The surface that this nanobody covered on its target, an HTH LytTR-type domain-containing protein, was a stretch of beta strands flanked by a helix and loops. It offered exposed hydrophobic side chains, a strand backbone open to hydrogen bonding, and a polar rim. All structures and binding effects described here were computed, and none was measured.

Target sequence: MESINLENNLKLSFEKLPHTIRLIISKTDEEWVCKKETLKKLFEFVNIDQAHVFRGRLQLIKIDDRITIQIKNENISTISAKTFKEVLNKLK

Starting nanobody: QWQLVESGGGLVQAGGSLRLSCTASGFSIKDEVVAWYRQTAGNEREWVAFINGYGAPNYAKSVKGRFTISRDNAKNTVYLQMNSLKPEDTAVYYCATTLSGGGYLSRFHWGQGTPVTVSS

Predicted starting complex, target first:
């Protein structure tokens, strides 16, 4: 399971499933929210200049080189698209 | 047919304020991400701010503390309140929004732009 450390002891984790990737936001190993998406669509998302994926409580919004992670009305963290793509490459 | 229309641009002296509007027609911006960009002559568009469907704003470093993005879903409109304007804020300002019909992955679609000039 790959992960990216975020601010405030938060972590974005990537769990590989048979046909999807489960993205998990956790704090101190306690899961707050997750969403599933195919690896193909996650690569498509990271390669679009401006894009939005997931519409529920967890949202990822890409503006150029940066991906902002939001849960409802709260900004959680912003990570580089490069870091996100490096993790996706490890999940191939 | 859907459309985004920016308005509220104009000429203002440095230190002044302007309020831009981005109004959608033909579709609802409820639950959509709406963003503001700006562009100066000879340069690529620069992201300024965005707001998600829950009202969570996010700002570029160059405008944080001076600009405020907000939404009024009843008017199908997003605003950009620009305070403490500087000559370097001179640009054509564009709004862009995601469209619901793209499933979980949505691309941004653009308005026509509204020019803002900040004189020294």
């Amino acid at each position: 399971m790959e992960s990216i450390n975020l601010e405030n002891n938060l972590k974005l984790s990537f769990e590989k499933l048979p046909h999807t990737i489960r993205l998990i936001i956790s704090k101190t190993d306690e899961e707050w929210v997750c969403k599933k998406e195919t690896l193909k669509k996650l690569f498509e998302f990271v390669n679009i200049d401006q894009a939005h994926v997931f519409r529920g409580r967890l949202q990822l919004i890409k503006i150029d080189d940066r991906i902002t992670i939001q849960i409802k009305n709260e900004n959680i963290s912003t990570i580089s698209a490069k870091t996100f793509k490096e993790v996706l490459n490890k999940l191939k | 047919q859907w459309q985004l229309v920016e308005s509220g641009g104009g000429l203002v002296q440095a230190g002044g304020s302007l309020r831009l509007s981005c109004t959608a027609s033909g579709f609802s911006i409820k639950d959509e991400v709406v963003a503001w960009y700006r562009q100066t002559a000879g340069n690529e568009r620069e992201w300024v701010a965005f707001i998600n469907g829950y009202g969570a704003p996010n700002y570029a470093k160059s405008v944080k503390g001076r600009f405020t993005i907000s939404r009024d879903n009843a008017k199908n409109t997003v605003y950009l309140q620009m305070n403490s304007l500087k000559p370097e804020d001179t640009a054509v300002y564009y709004c862009a929004t995601t469209l619901s019909g793209g499933g979980y992955l949505s691309r941004f679609h653009w308005g026509q732009g509204t020019p803002v000039t900040v004189s020294s």

Residues are numbered sequentially along each chain, without an antibody numbering scheme. At the start, the binder's Val33, Trp47, Phe50 and Phe108 covered a patch around target Ile61 and Ile63. In CDR3, the backbones of Tyr104 and Ser106 paired with those of target Phe54 and His52, while binder Leu105 rested against the helix. CDR2 met the target's rim from Gln70 to Asn75, and Glu32 in CDR1 formed a salt bridge with target Arg55. Each mutant was built on and compared with the template, meaning the best design so far.

The binder with Y54N/S106E was predicted to underperform the starting template. Glu106 kept the backbone pairing and turned a hydrogen bond with target Arg55 into a salt bridge. However, the smaller Asn54 no longer reached target Lys72, and binder Asn52 left target Gln70 for the backbone of Asn73. The new charge pair may have been too little to offset the lost packing.

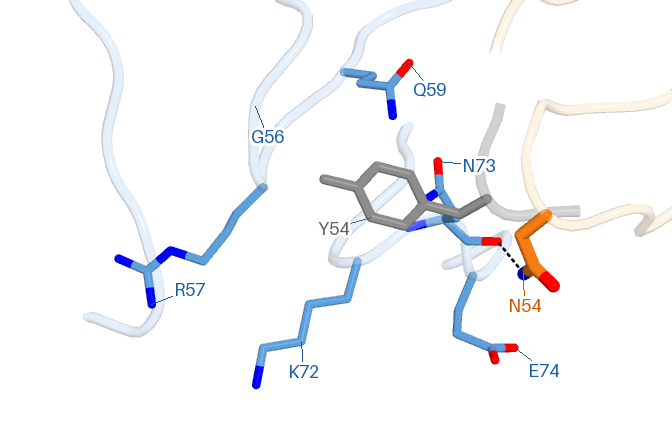
Y54N is shown near target Lys72 and Asn73, with the old side chain gray, the new one orange and target residues blue. Here and below, any dashes link polar atoms that lie close in one sampled model; the text counts only contacts that most of the models share.

Benchmarked against the template, the S100W/L105Y mutant ranked about equally for predicted binding. Trp100 lay against target Arg55, which serine had only grazed, but binder Ser106 lost its hydrogen bond to that arginine. Tyr105 gained a hydrogen bond to target Glu44 and contact with Val53 while giving up Phe45. These trades plausibly cancelled, and the template stayed.

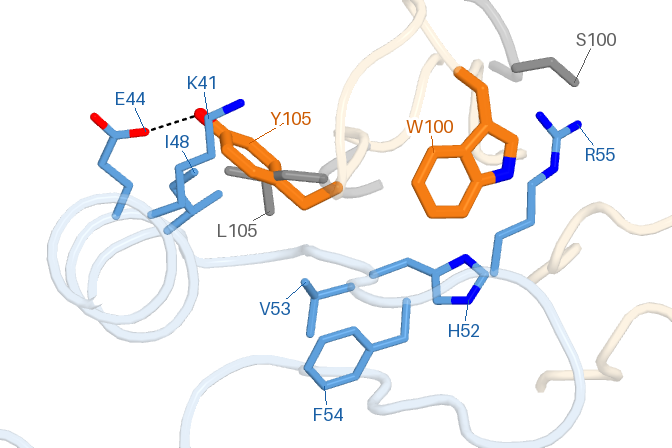
L105Y and S100W are shown with target Glu44, Ile48, Val53 and Arg55.

Y104N/R107Y was predicted to be favorable for binding. Asn104 preserved the backbone pairing with target Phe54, packed against that residue, and added hydrogen bonds to target Glu37 and the backbone of Lys36. Tyr107 touched target Ile48 as arginine had, although binder Leu105 lost contact there. An amide can both donate and accept hydrogen bonds, which may explain the gain, but neither swap was tested alone. Both entered the template.

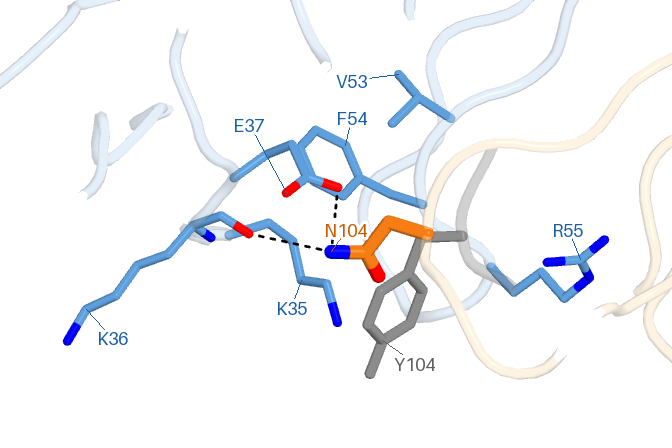
Y104N is shown beside target Lys36, Glu37 and Phe54.

The computed affinity of Y54R/N58L/G103L/L105Y was severely compromised. No reliable bound arrangement emerged, so the new contacts were unknown. In the template, Tyr54 had rested on target Gly56, Lys72 and Asn73, Asn58 had hydrogen-bonded to target Asn75, and Leu105 had touched the helix. Replacing the flexible Gly103 might also have strained CDR3, but no single swap could be blamed.

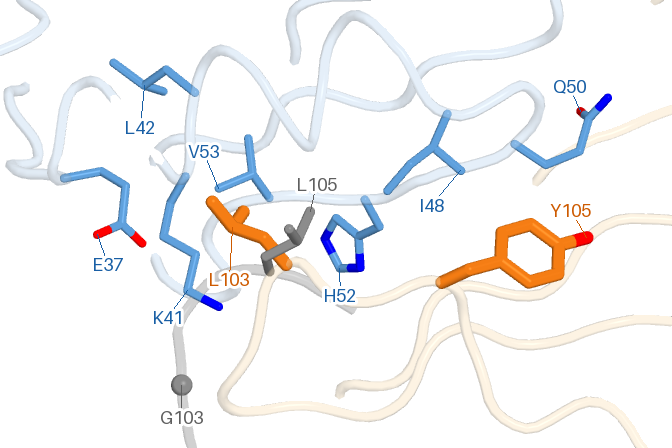
L105Y and G103L are shown with the mutant laid onto the earlier design's pose, near target Glu37, Lys41, Ile48 and Val53.

The predicted binding outcome for D31Q/Y54Q, relative to the template, was a large loss. Gln31 made a backbone hydrogen bond to target Arg55. Gln54 bonded to target Gln59 and still touched Asn73, but gave up the tyrosine's contacts with Gly56 and Lys72. Binder Asn52 also lost its bond to the backbone of target Lys72. New polar contacts were perhaps a poor substitute for a broad ring against this loop.

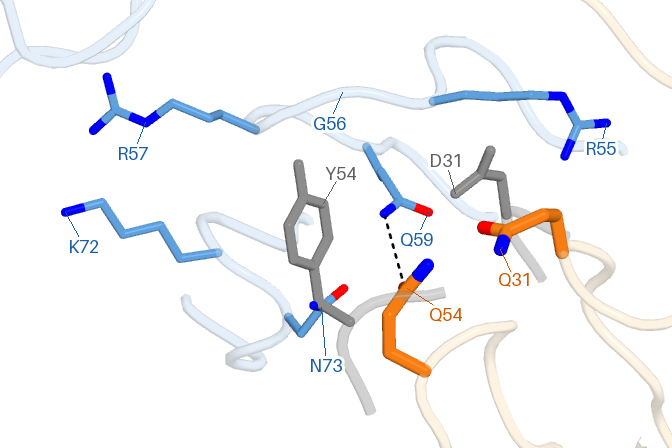
Y54Q and D31Q are shown with target Arg55, Gln59, Lys72 and Asn73.

With D31M/A56S/N58L/S100P, the modelled complex seemed far more loosely bound. Met31 and Pro100 stayed at the fringe of target Arg55, and Ser56 added a hydrogen bond to the backbone of target Asn73. Leu58, lacking a polar side chain, exchanged the bond to target Asn75 for contact with Thr68. Binder Tyr37 also lost a bond to target Gln50, so weakened polar anchoring was a possible cause.

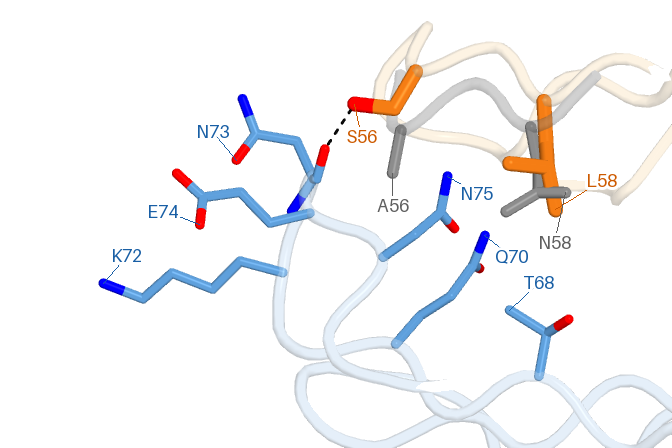
A56S and N58L are shown near target Thr68, Asn73 and Asn75.

The binder with F50L/N52P was predicted to underperform the template by a wide margin. It could not be placed on the target with confidence. Phe50 had covered target Ile61, Ile63 and Thr68, while Asn52 had hydrogen-bonded to target Gln70 and the backbone of Lys72. Leucine offers less flat surface and proline cannot donate a hydrogen bond, so either swap could have undermined CDR2.

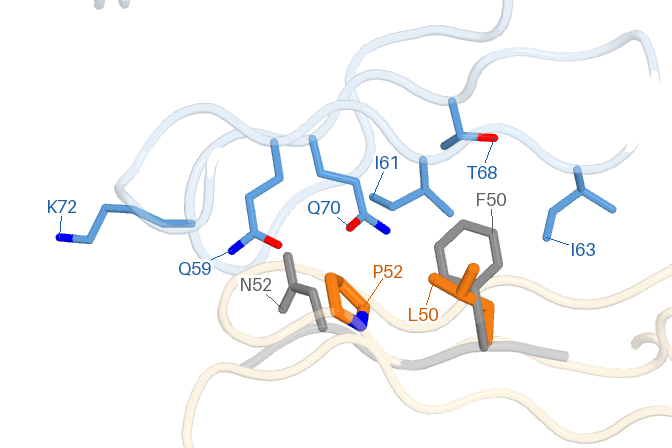
F50L and N52P are shown with target Ile61, Ile63, Gln70 and Lys72.

Set against the template, the V33I/A56S mutant ranked far lower for predicted binding. Ile33 touched target His52 and Ile61 just as valine had, and Ser56 again bonded to the backbone of target Asn73. Elsewhere, the hydrogen bonds from binder Tyr37 to target Gln50 and from binder Asn58 to target Asn75 disappeared. Small additions of bulk may have shifted how the nanobody sat.

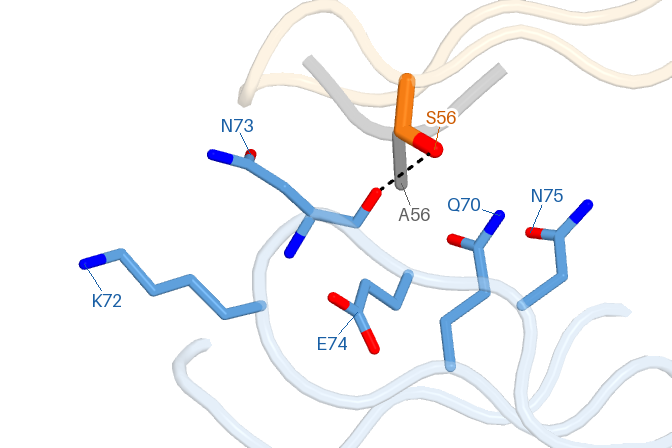
A56S is shown beside target Asn73, Glu74 and Asn75.

N58E/L99R/G101E/N104W was computed to be favorable for binding. Trp104 kept the backbone pairing and replaced asparagine's other hydrogen bonds with packing across target Glu37, Lys41, Leu42, Phe45, Val53 and Phe54. Its large ring appeared well suited to this site between helix and strand. Glu58 retained the bond to target Asn75 and added packing there, while positions 99 and 101 still contributed little or no contact.

In the same mutant, framework residues Tyr37 and Trp47 reached target Asp64 and Arg66, respectively, as CDR2 shed some rim contacts. Tryptophan burial was a plausible source of the gain, though it was not isolated, and all four swaps entered the template.

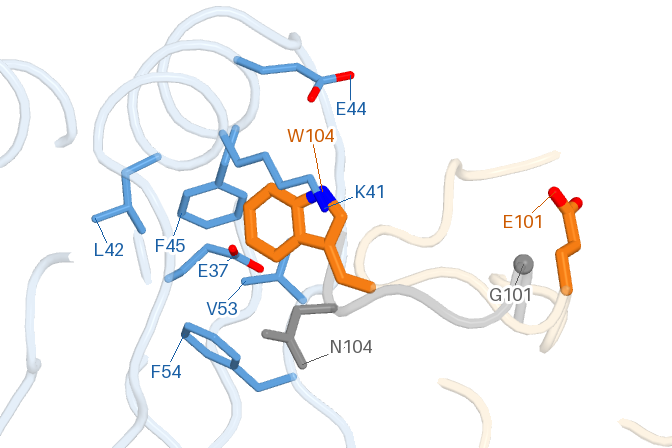
N104W and G101E are shown with target Lys41, Leu42, Phe45, Val53 and Phe54.

Predicted affinity for L105M/F108T was badly compromised, and no dependable pose was found. Leu105 had nestled among target Glu44, Phe45, Ile48, Ala51 and Val53, and Phe108 had covered target Gln50, Ala51 and Ile63. A small, polar threonine would probably leave that surface partly bare, while methionine is more flexible than leucine and may have fitted less snugly.

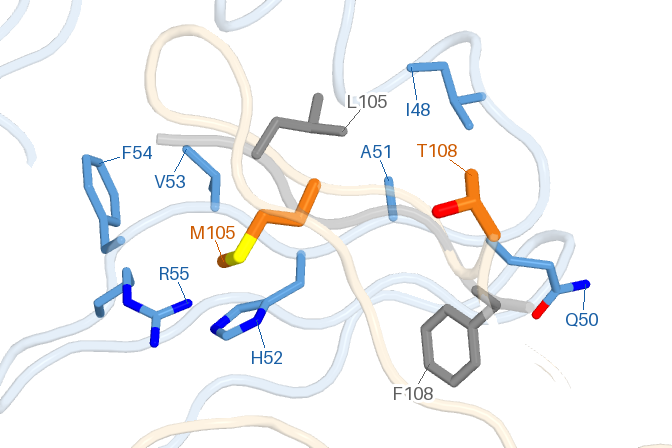
L105M and F108T are shown near target Ile48, Gln50, Ala51 and Val53.

For V33Y/F50M/T98V/Y107I, the computed outcome against the template was a heavy loss in binding. The structure was too uncertain to assign contacts. Binder Val33 and Thr98 had both touched target His52, with binder Phe50 on the neighboring isoleucines and Tyr107 on target Ile48. Adding a ring at position 33 while removing one at 50 may have spoiled a close fit.

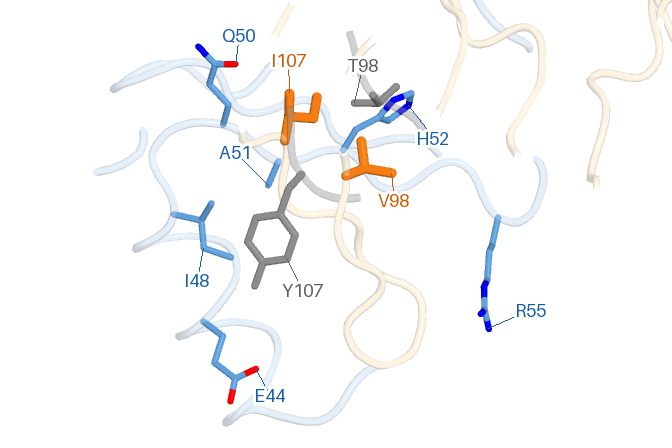
Y107I and T98V are shown with target Ile48, Gln50 and His52.

With S100F/L105P, the predicted complex seemed much more loosely bound. Phe100, like serine, only brushed target Arg55. Pro105 kept target Phe45, Ile48 and Ala51 but lost Glu44 and Val53. CDR2 rearranged its rim contacts, and binder Tyr37 let go of target Asp64. Proline's short, rigid ring was probably ill suited to a position between the residues that paired with the target's strand.

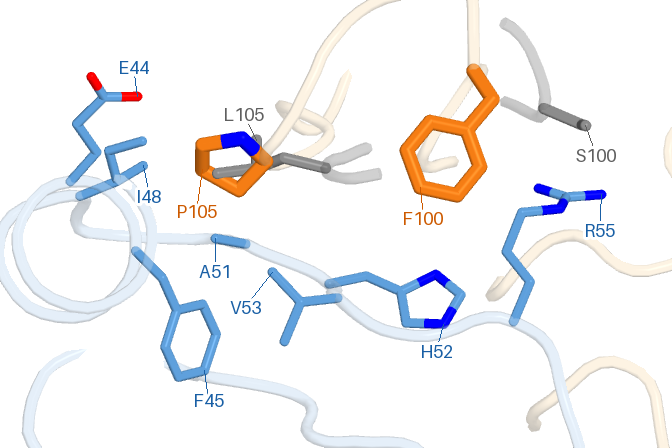
L105P and S100F are shown near target Phe45, Ile48, Val53 and Arg55.

The binder with V33N/F50L/E58Q/S100L fell far short of the template in predicted binding. It had no trustworthy pose, so the fate of the bond from position 58 to target Asn75 was unknown. Ser100 had been peripheral, but Val33 and Phe50 had both covered target Ile61. Making one polar and the other smaller may have eroded the hydrophobic center.

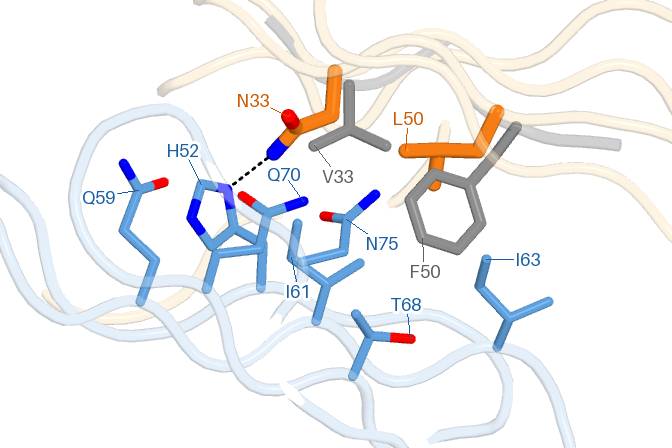
F50L and V33N are shown with target His52, Ile61, Ile63 and Thr68.

Compared with the template, the A35F/R99D mutant ranked much lower for computed binding. Phe35 reached target Ile61 and Ile63, where alanine had made scant contact, and Asp99 lost arginine's faint touch on target Arg55. Meanwhile, binder Tyr37 left target Asp64, and binder Trp104 lost its backbone bond to target Phe54. The added ring may have acted as a wedge, gaining local contact at the expense of the wider fit.

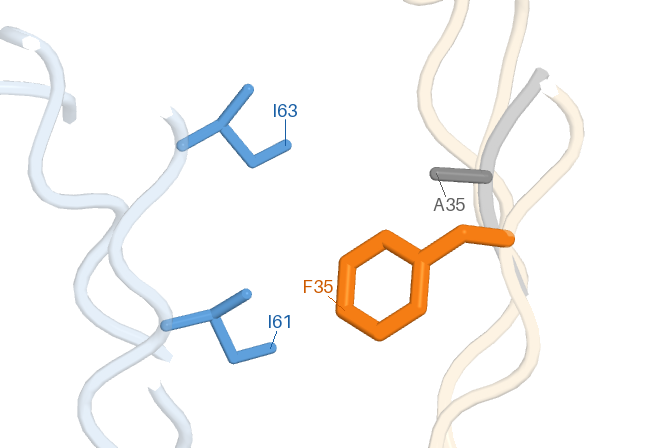
A35F is shown beside target Ile61 and Ile63.

S28T/Y107R was favorable for predicted binding, and both swaps entered the template. Neither serine nor threonine at binder position 28 made steady contact with the target. Arg107, which restored the starting residue, lay against target Ile48 as tyrosine had. The contacts did not explain this improvement.

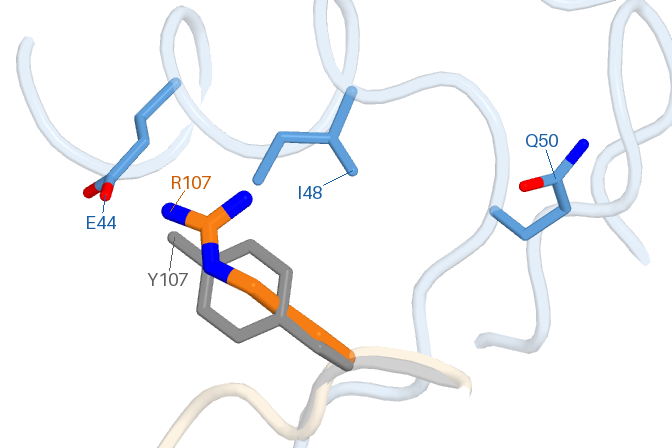
Y107R is shown near target Glu44, Ile48 and Gln50.

The expected affinity of S100G/L105Y was compromised. Gly100 lost a marginal contact with target Arg55, and Tyr105 kept target Ile48 and Val53 but lost Phe45 and Ala51. Binder Trp104 gained a hydrogen bond to target Glu44 while losing its backbone pairing, and binder Arg107 left target Ile48. Tyrosine at 105 had been tolerated in an earlier mutant, so any cost here may have depended on its neighbors, now including Trp104.

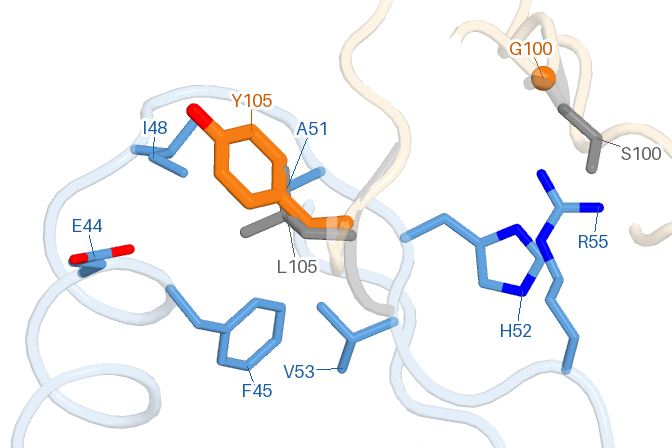
L105Y and S100G are shown with target Phe45, Ile48, Ala51, Val53 and Arg55.

The modelled binding outcome for V33I/P57S, with the template as the point of comparison, was a loss. Ile33 retained target His52 and Ile61, and Ser57 hardly met target Asn75, much like proline. Yet binder Glu32 lost its salt bridge to target Arg55, and binder Asn52 lost contact with target Gln70 and Asn75. As in the previous mutant containing V33I, the harm appeared to be indirect.

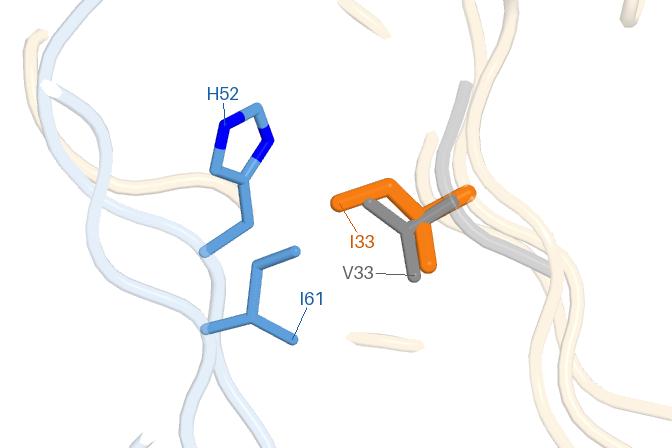
V33I is shown beside target His52 and Ile61.

With A56Y/W104E, the computed complex seemed far more loosely bound. Tyr56 spread over target Asn73, Glu74 and Asn75. Glu104 held on to target Phe54 and gained a salt bridge to Lys35 and a bond to the backbone of Arg55, but abandoned target Glu37, Lys41, Leu42, Phe45 and Val53. The new polar contacts probably could not repay uncovering that largely hydrophobic site, though Tyr56 may also have contributed.

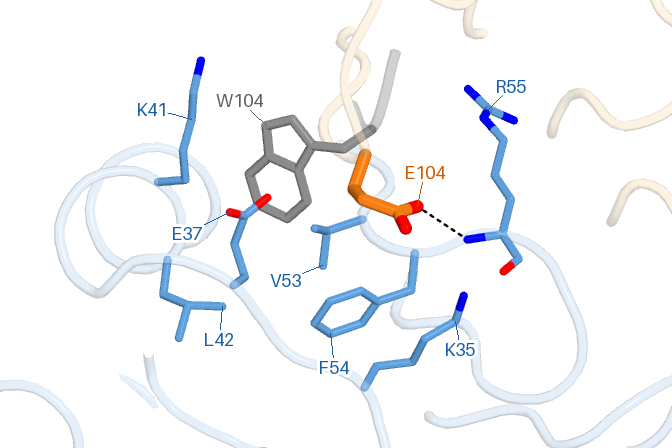
W104E is shown with target Lys35, Lys41, Leu42, Val53 and Phe54.

The binder with F50R/Y54V/L105D/S106T was predicted to underperform the template severely, and no credible bound structure emerged. Phe50 had covered target Ile61 and Ile63, and Leu105 had sat among target Phe45, Ile48, Ala51 and Val53. Burying charges on these nonpolar surfaces would probably be costly. The other swaps may have disturbed the packing on target Lys72 and Asn73 and the hydrogen bonds to target His52 and Arg55.

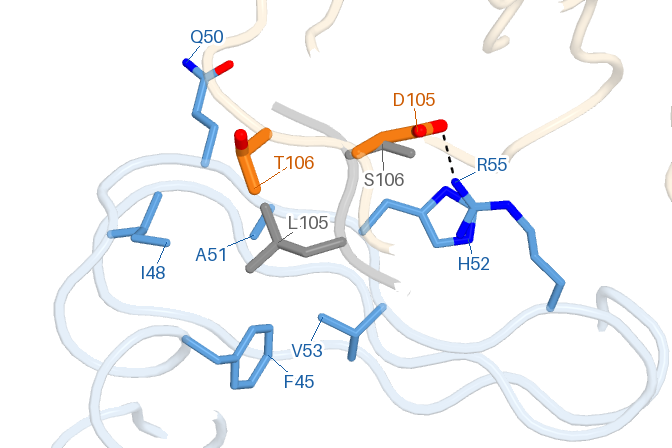
L105D and S106T are shown near target Phe45, Ile48, His52 and Arg55.

The best design overall was the template left by S28T/Y107R. It differed from the start by S28T/N58E/L99R/G101E/Y104W, ranked far higher for predicted binding, and had a confidently modelled interface.

Final nanobody: QWQLVESGGGLVQAGGSLRLSCTASGFTIKDEVVAWYRQTAGNEREWVAFINGYGAPEYAKSVKGRFTISRDNAKNTVYLQMNSLKPEDTAVYYCATTRSEGGWLSRFHWGQGTPVTVSS

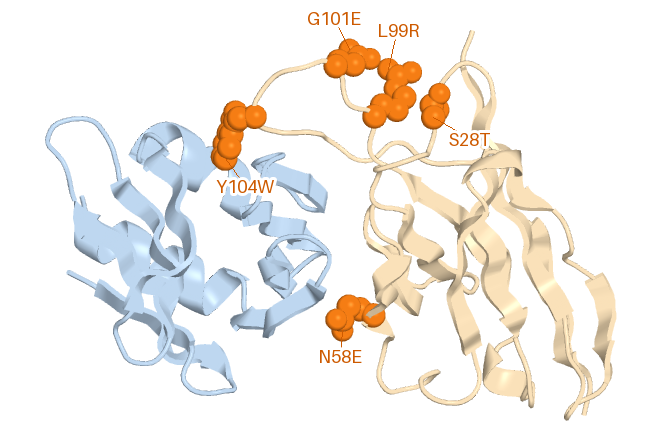
The whole final complex is shown with the target pale blue, the binder pale orange and the side chains that differ from the start as orange spheres.

Because the swaps came in groups, the preferences at single positions remained inferences. In CDR3, the predictions favored a large aromatic residue at 104, with tryptophan spanning the target's helix and strand, beside a leucine at 105. They also favored intact backbone pairing from binder positions 104 and 106 to target Phe54 and His52. Over target His52, Ile61 and Ile63, the preferred binder surface combined the small Val33, Ala35 and Thr98 with the aromatic Trp47, Phe50 and Phe108.

Around that center, the predictions favored an acidic Glu32 facing target Arg55, Tyr37 bonding to target Gln50 and Asp64, and Arg107 lying on target Ile48. In CDR2, they favored a ring at 54 against target Lys72 and Asn73, with hydrogen-bonding side chains at 52 and 58 near target Asn75. They argued against extra bulk at binder positions 33, 35 and 56, smaller or charged residues at 50, and proline or charge at 105. A new hydrogen bond or salt bridge was generally a poor bargain when it came at the cost of existing packing.